Mutations in a minibinder designed against ThiS

The target was the sulfur carrier protein ThiS.

Target sequence: MNISVNGEPRQVAPGTPLDDVVRTLTAAPSGVAAALNETVVPRTRWSSTSLAEGDRVEILTAVQGG

Starting binder sequence: ENLRIIIYDLLKSSKRIRELEFEKGDFKFSLTLDDKGNVKLIIESDGKEKKYKMTIDINDEDDKEELVEFVELAIFIALQ

Modelled complex:
């Protein structure tokens, strides 16, 4: 299943929750937000939000990469 | 700027459509909230535009806090 994460293509298994994608990019407990197709998904719904083919995921984080 | 206070005041407004606009650096920010809890955030810079939508329960304190945190994070990232 093909999605994009921060504008870059990524393959994930069908039914992958948004939480898995967020945790691939960051383990930070705060300062993280996620949007799916320009709609913000609340943190409490990341694990119950399943991704679909062609979804556009944006992960916003305050943690700077080193 | 204490954006948290400004957003909470906006949430208390009795108007059907509530708007907040401001500029910082090269960015223009526009936040719109309706009476059903539908939120739109638009971030513009150099002719480019990023839009985010969110639906909150305006009577739920956790949803209000999440809106504030999202807006603060989006501004922080834009200004890096």
């Amino acid at each position: 299943m093909n999605i994009s994460v921060n504008g870059e293509p990524r393959q994930v298994a069908p039914g992958t929750p948004l939480d898995d994608v967020v945790r691939t990019l960051t383990a930070a407990p705060s300062g993280v937000a996620a949007a799916l197709n320009e709609t913000v998904v609340p943190r409490t719904r990341w694990s119950s939000t399943s991704l679909a083919e062609g979804d556009r995921v944006e992960i916003l984080t305050a943690v700077q990469g080193g | 700027e204490n954006l948290r206070i400004i957003i909470y005041d906006l949430l208390k407004s009795s108007k059907r459509i509530r708007e907040l606009e401001f500029e910082k650096g090269d960015f223009k920010f526009s936040l719109t909230l309706d009476d059903k809890g539908n939120v739109k955030l638009i971030i513009e810079s150099d002719g480019k535009e990023k839009k985010y939508k969110m639906t909150i329960d305006i009577n739920d304190e956790d949803d209000k806090e999440e809106l504030v945190e999202f807006v603060e994070l989006a501004i922080f990232i834009a200004l890096q």

Nothing was measured in the laboratory: every structure and every effect described here came from computational prediction.

1. The first mutant carried K51R, on strand 4 of the binder, where the lysine only grazed target E38. Predicted affinity was essentially unchanged, and the starting design remained the parent. The arginine made the same marginal contact, which suggested that neither positive side chain contributed much there.

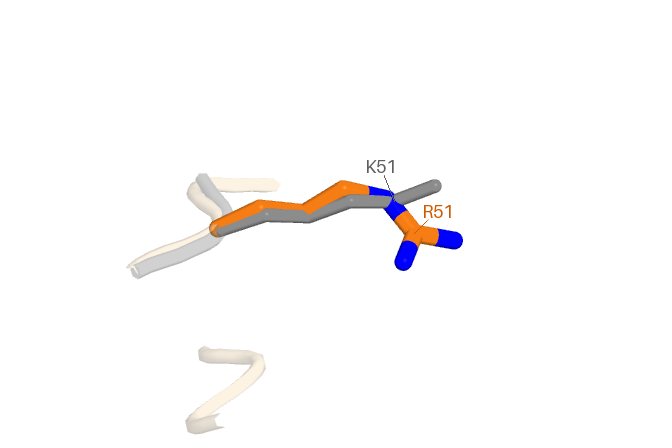
Binder mutation K51R, with the old side chain in gray and the new one in orange; target residues, blue in other close-ups, are too distant to be drawn. Each close-up shows one of several predicted models, with close polar atoms joined by dashes; the discussion ignores those that don't recur across predictions.

2. Y52R, F70L and F76Y changed three aromatic residues of the binder. Y52, on strand 4, lay against target A35 and E58 and hydrogen-bonded to the latter, while on helix 2, F70 covered target A33 and V40, and F76 met target A62. Predicted affinity fell sharply, and the parent was kept. The mutant could not be placed reliably on the target. Lost aromatic packing was a plausible cause, although no single mutation could be blamed.

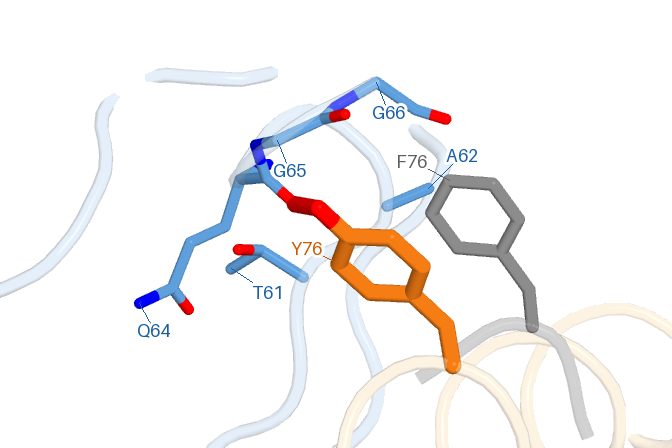
Binder mutation F76Y beside target T61, A62 and Q64 to G66.

3. K51R, near target E38, was next paired with L73F on helix 2. The leucine sat among target G31, V32, A33, L60, T61 and A62. This mutant was expected to be a weaker binder and was set aside. Its bound position was uncertain. Because K51R alone had been neutral, L73F was the likely cause, perhaps because the ring was too bulky for a site that accommodated leucine.

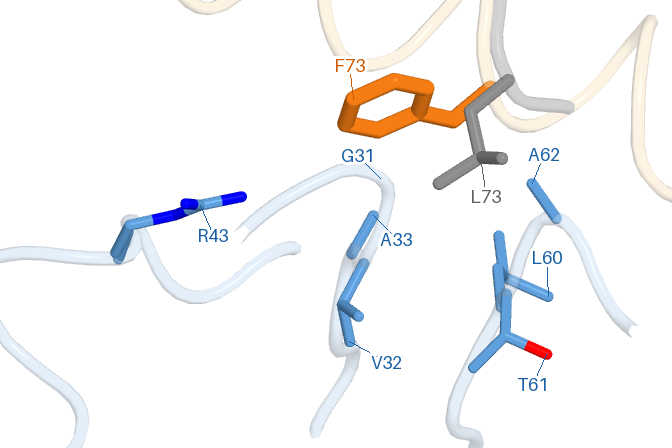
Binder mutation L73F among target G31 to A33, R43 and L60 to A62.

4. E66S shortened a helix 2 residue that rested on target P42 and hydrogen-bonded to the backbone of target R43. Predicted affinity rose, and the mutant became the parent. Serine preserved both contacts. Elsewhere, binder Y52 reached target V40, binder D62 met target T44, and binder E69 hydrogen-bonded to the backbone of target G31, while binder I77 lost touch with target T61. The smaller side chain may have let the helix settle more favorably.

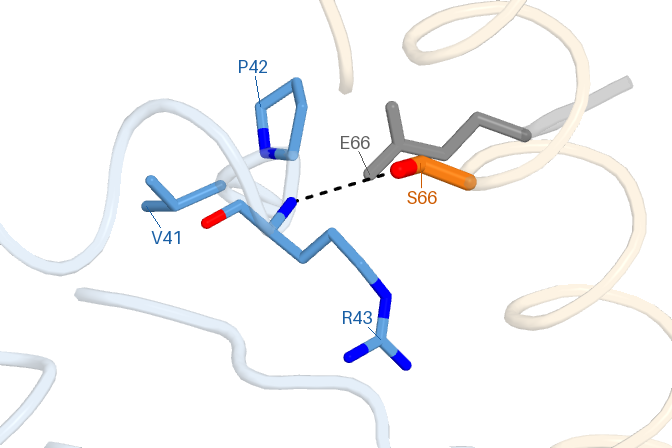
Binder mutation E66S with target V41, P42 and R43.

5. Y52F, D62S and D63N were made together. Binder Y52 had contacted target A35, V40 and E58, with a hydrogen bond to E58. On helix 2, D62 had touched target T44, and D63 had lain against target P42 while forming a salt bridge with target R45. The modelled interaction became much weaker, and the mutations were dropped. No dependable complex emerged. Removing the tyrosine hydroxyl and the charge at position 63 could have cost two polar interactions, but their effects were not separated.

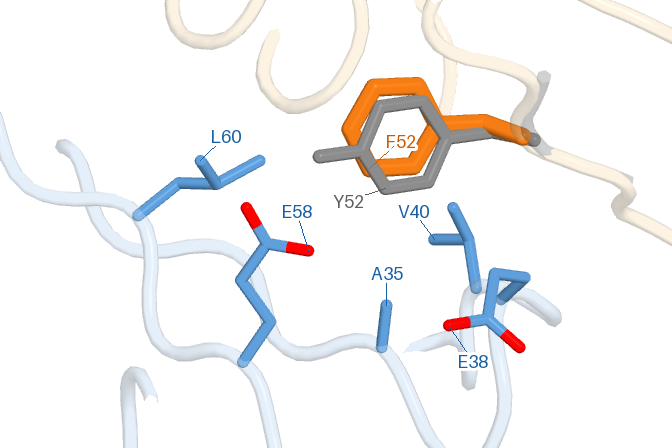
Binder mutation Y52F, laid onto the earlier design's pose, with target A35, E38, V40, E58 and L60.

6. D63L alone replaced the binder aspartate that touched target P42 and paired with target R45. Predicted affinity was lower, so the parent stood. Leucine still met the proline but could not form the salt bridge. Binder K53 gained contact with target T39 and binder F70 with target A35, whereas binder Y52 lost target V40. The added packing apparently did not make up for these losses.

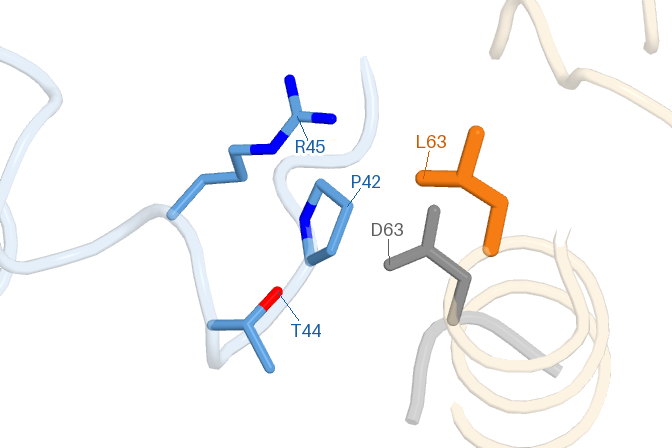
Binder mutation D63L with target P42, T44 and R45.

7. The next mutant combined L3I, K53R and D63L. L3, on helix 1, had no lasting target contact; K53, on strand 4, made backbone-to-backbone hydrogen bonds with target E38 and V40; and D63 contacted target P42 and R45. Predicted affinity rose markedly, and all three mutations joined E66S in the parent. Binder R53 kept the strand pairing, hydrogen-bonded to the backbone of target N37, and both packed against and hydrogen-bonded to target T39. Binder L63 rested on target P42 and binder F70 gained target A35, while the contacts acquired with E66S disappeared. Since D63L alone had been unfavorable, the arginine's added bonds offered the likeliest explanation, although K53R was not tested by itself.

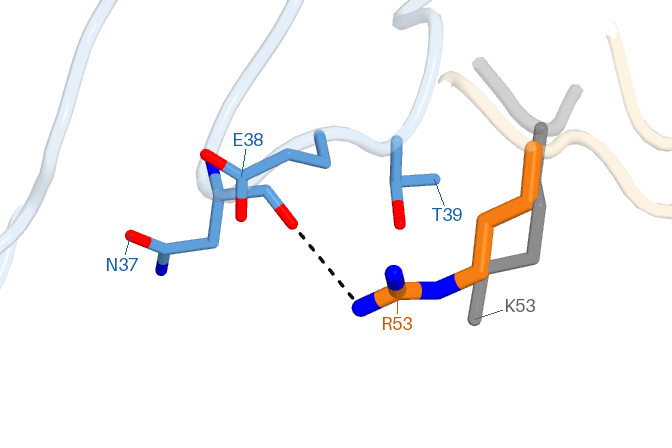
Binder mutation K53R with target N37, E38 and T39.

8. K50L and M54K on strand 4 were combined with A74F on helix 2. K50 had formed a salt bridge with target E58, M54 had covered target V40 and P42, and A74 had just brushed target L60. The mutant was expected to be a far weaker binder and was discarded. Its placement was too uncertain to assign contacts. A lost charge pair, a new charge against a nonpolar patch and crowding by phenylalanine were all possible causes.

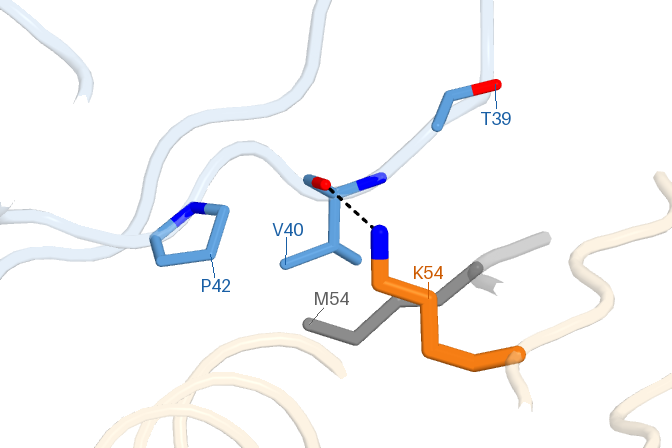
Binder mutation M54K with target T39, V40 and P42.

9. I43E introduced a charge on binder strand 3, at a position with no consistent target contact. The modelled interaction weakened, and isoleucine was retained. The glutamate did not engage the target either, so contacts did not explain the result; the binder's own fold may have been disturbed.

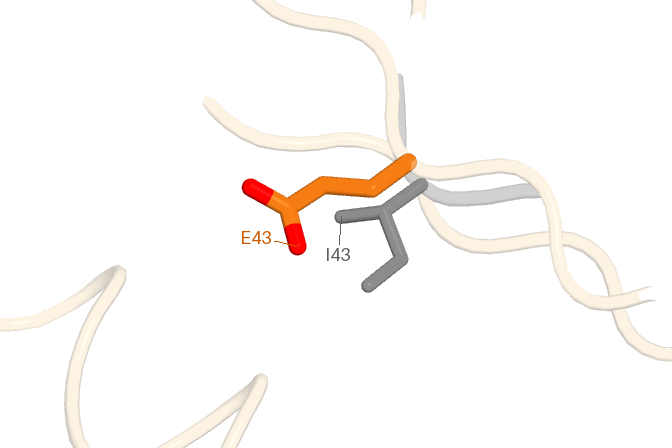
Binder mutation I43E, with no target residue near enough to be drawn.

10. S66D, F76Q and I77K all lay on helix 2, where the parent's residues touched target P42, A62 and L60, respectively. Predicted affinity fell, and none was kept. Binder D66 still met target P42 and hydrogen-bonded to the backbone of target R43, Q76 bonded to the backbone of target V63, and K77 remained against target L60. Binder E69 also gained a bond to the backbone of target G31, and binder F70 reached target A34. The extra hydrogen bonds may have been poor compensation for losing two hydrophobic side chains.

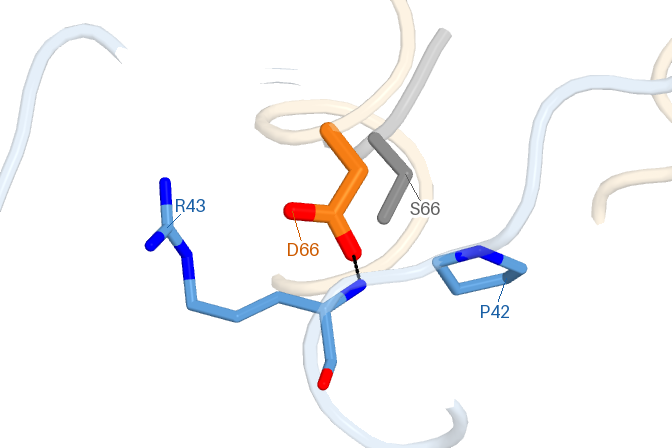
Binder mutation S66D with target P42 and R43.

11. R53S and S66R exchanged residue types between two binder positions. R53 had hydrogen-bonded along target N37 to V40, and S66 had sat against target P42. Predicted affinity was much lower, leaving the parent in place. No trustworthy bound arrangement was obtained. Serine presumably could not reproduce the arginine's side-chain contacts, and arginine at position 66 may have been crowded or repelled near target R43.

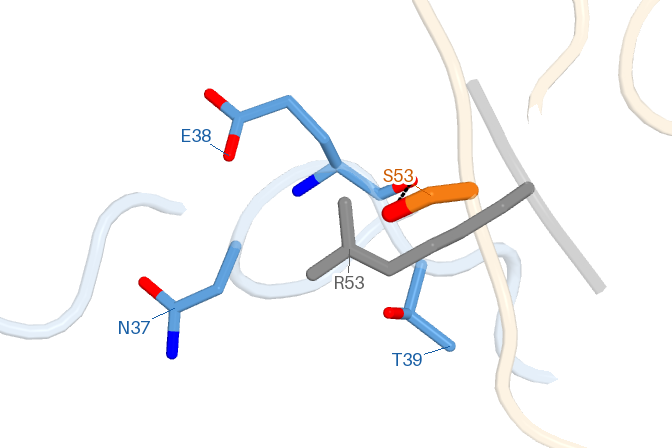
Binder mutation R53S with target N37, E38 and T39.

12. R16P altered a binder loop residue with no stable target contact, and E69I altered a helix 2 residue that skimmed target R43. The modelled interaction became stronger, and both mutations were carried forward. P16 made no steady contact, and I69 only lightly touched target V32 and A33, so the contacts explained little. Proline might have stiffened the loop, or isoleucine might have better suited the nonpolar edge of the site.

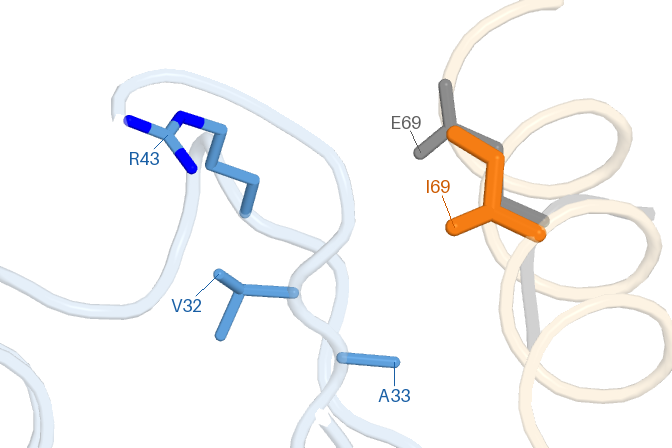
Binder mutation E69I with target V32, A33 and R43.

13. N59E changed a binder loop residue that had no regular partner on the target. Predicted affinity fell steeply, and the mutation was rejected. The glutamate found no partner either, leaving this large effect unexplained by the interface. Asparagine may have supported the shape of the loop leading into helix 2.

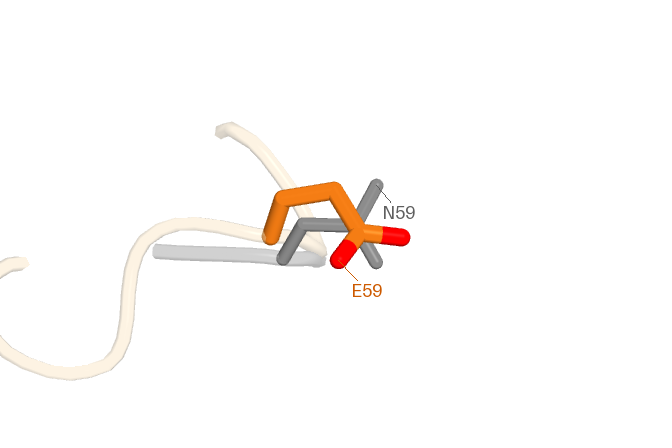
Binder mutation N59E, with no target residue close enough to show.

14. L63F enlarged the helix 2 side chain that rested on target P42. A weaker binder was predicted, so leucine stayed. Phenylalanine touched both target P42 and R45, but the wider contact brought no benefit, possibly because the rigid ring fitted this spot less comfortably.

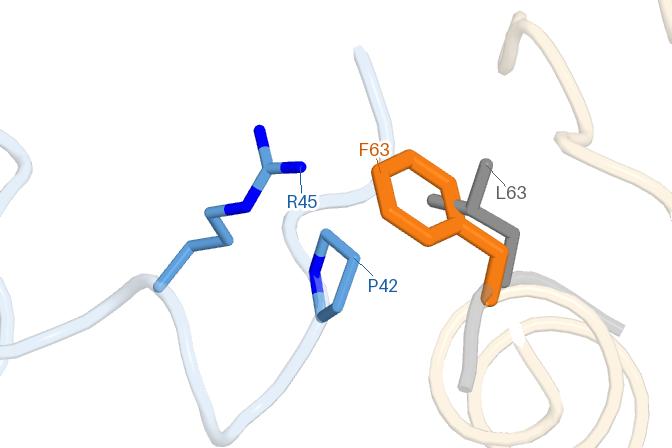
Binder mutation L63F with target P42 and R45.

15. K51R was tried with T55N, both on strand 4. K51 scarcely reached target E38, and T55 had no persistent target contact. Predicted affinity stayed about level, and the parent was unchanged. R51 remained marginal and N55 added no contact, consistent with both positions tolerating conservative substitutions.

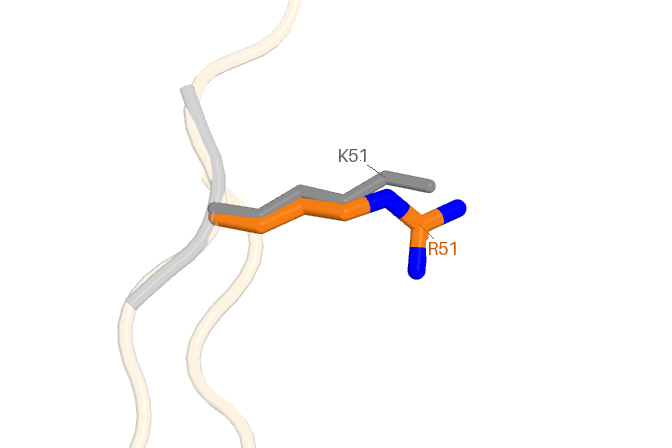
Binder mutation K51R, with no target residue within drawing distance.

16. I5E on helix 1, K24A on strand 1 and D46G in a loop replaced binder residues that all lacked steady target contacts. Predicted affinity was lower than the parent's, and the set was not adopted. The replacements also lacked such contacts, so the cause was probably indirect, such as poorer packing within the binder or a looser loop.

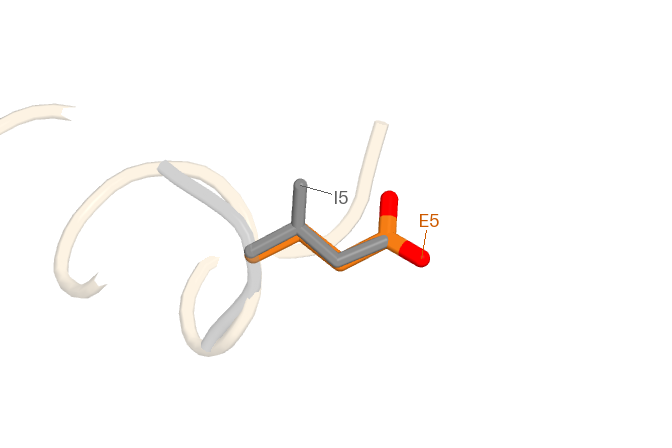
Binder mutation I5E, with no target residue near enough to appear.

17. S13G and D46G placed glycines in two binder loops, at positions that did not consistently touch the target. The modelled interaction weakened greatly, and the parent was retained. Neither glycine engaged the target, and a new contact between binder F70 and target A34 did not account for the decline. Added flexibility may have destabilized the fold, but neither mutation was examined alone.

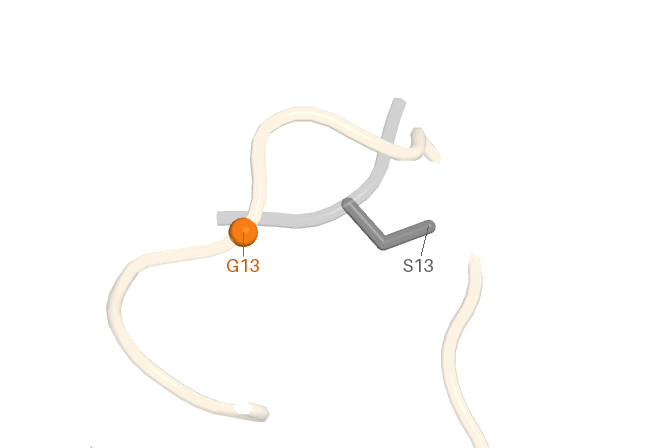
Binder mutation S13G, with no target residue close enough to be drawn.

The best design was mutant 12, which carried L3I, R16P, K53R, D63L, E66S and E69I. Its predicted affinity was far higher than that of the starting design, and its interface was modelled with confidence.

Final binder sequence: ENIRIIIYDLLKSSKPIRELEFEKGDFKFSLTLDDKGNVKLIIESDGKEKKYRMTIDINDEDLKESLVIFVELAIFIALQ

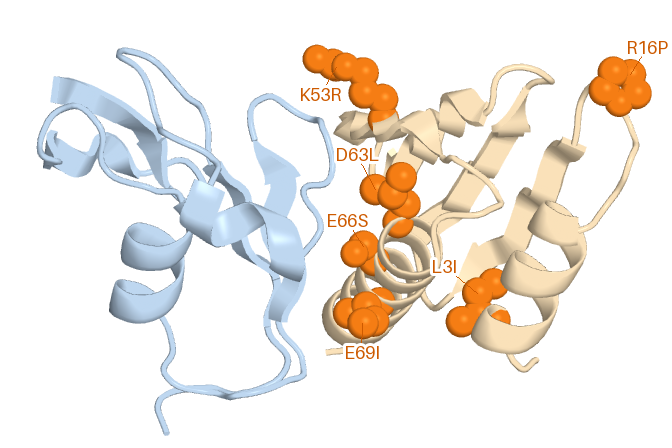
The final complex, with the target in pale blue, the binder in pale orange and the side chains that differ from the start as orange spheres.

Taken together, the predictions favored a binder that engaged ThiS through strand 4 and helix 2. On the strand, they favored backbone pairing with target E38 and V40, lysine at position 50 and tyrosine at 52 to engage target E58, arginine at 53 to reach target N37 and T39, and methionine at 54 over target V40 and P42. On the helix, they favored hydrophobic F70, L73, F76 and I77 against the largely nonpolar target surface around A33 and L60 to A62. Beside target P42, a small serine was preferred at binder position 66. Leucine at 63 fared better than phenylalanine, but displaced aspartate only when accompanied by L3I and K53R. Many of these preferences rested on combined mutations and were therefore tentative.

The predictions argued against aromatic bulk at binder positions 63 and 73, and against polar or charged replacements on the hydrophobic face. They also disfavored I43E, N59E and the paired loop glycines, so residues away from the interface could not be assumed free to vary.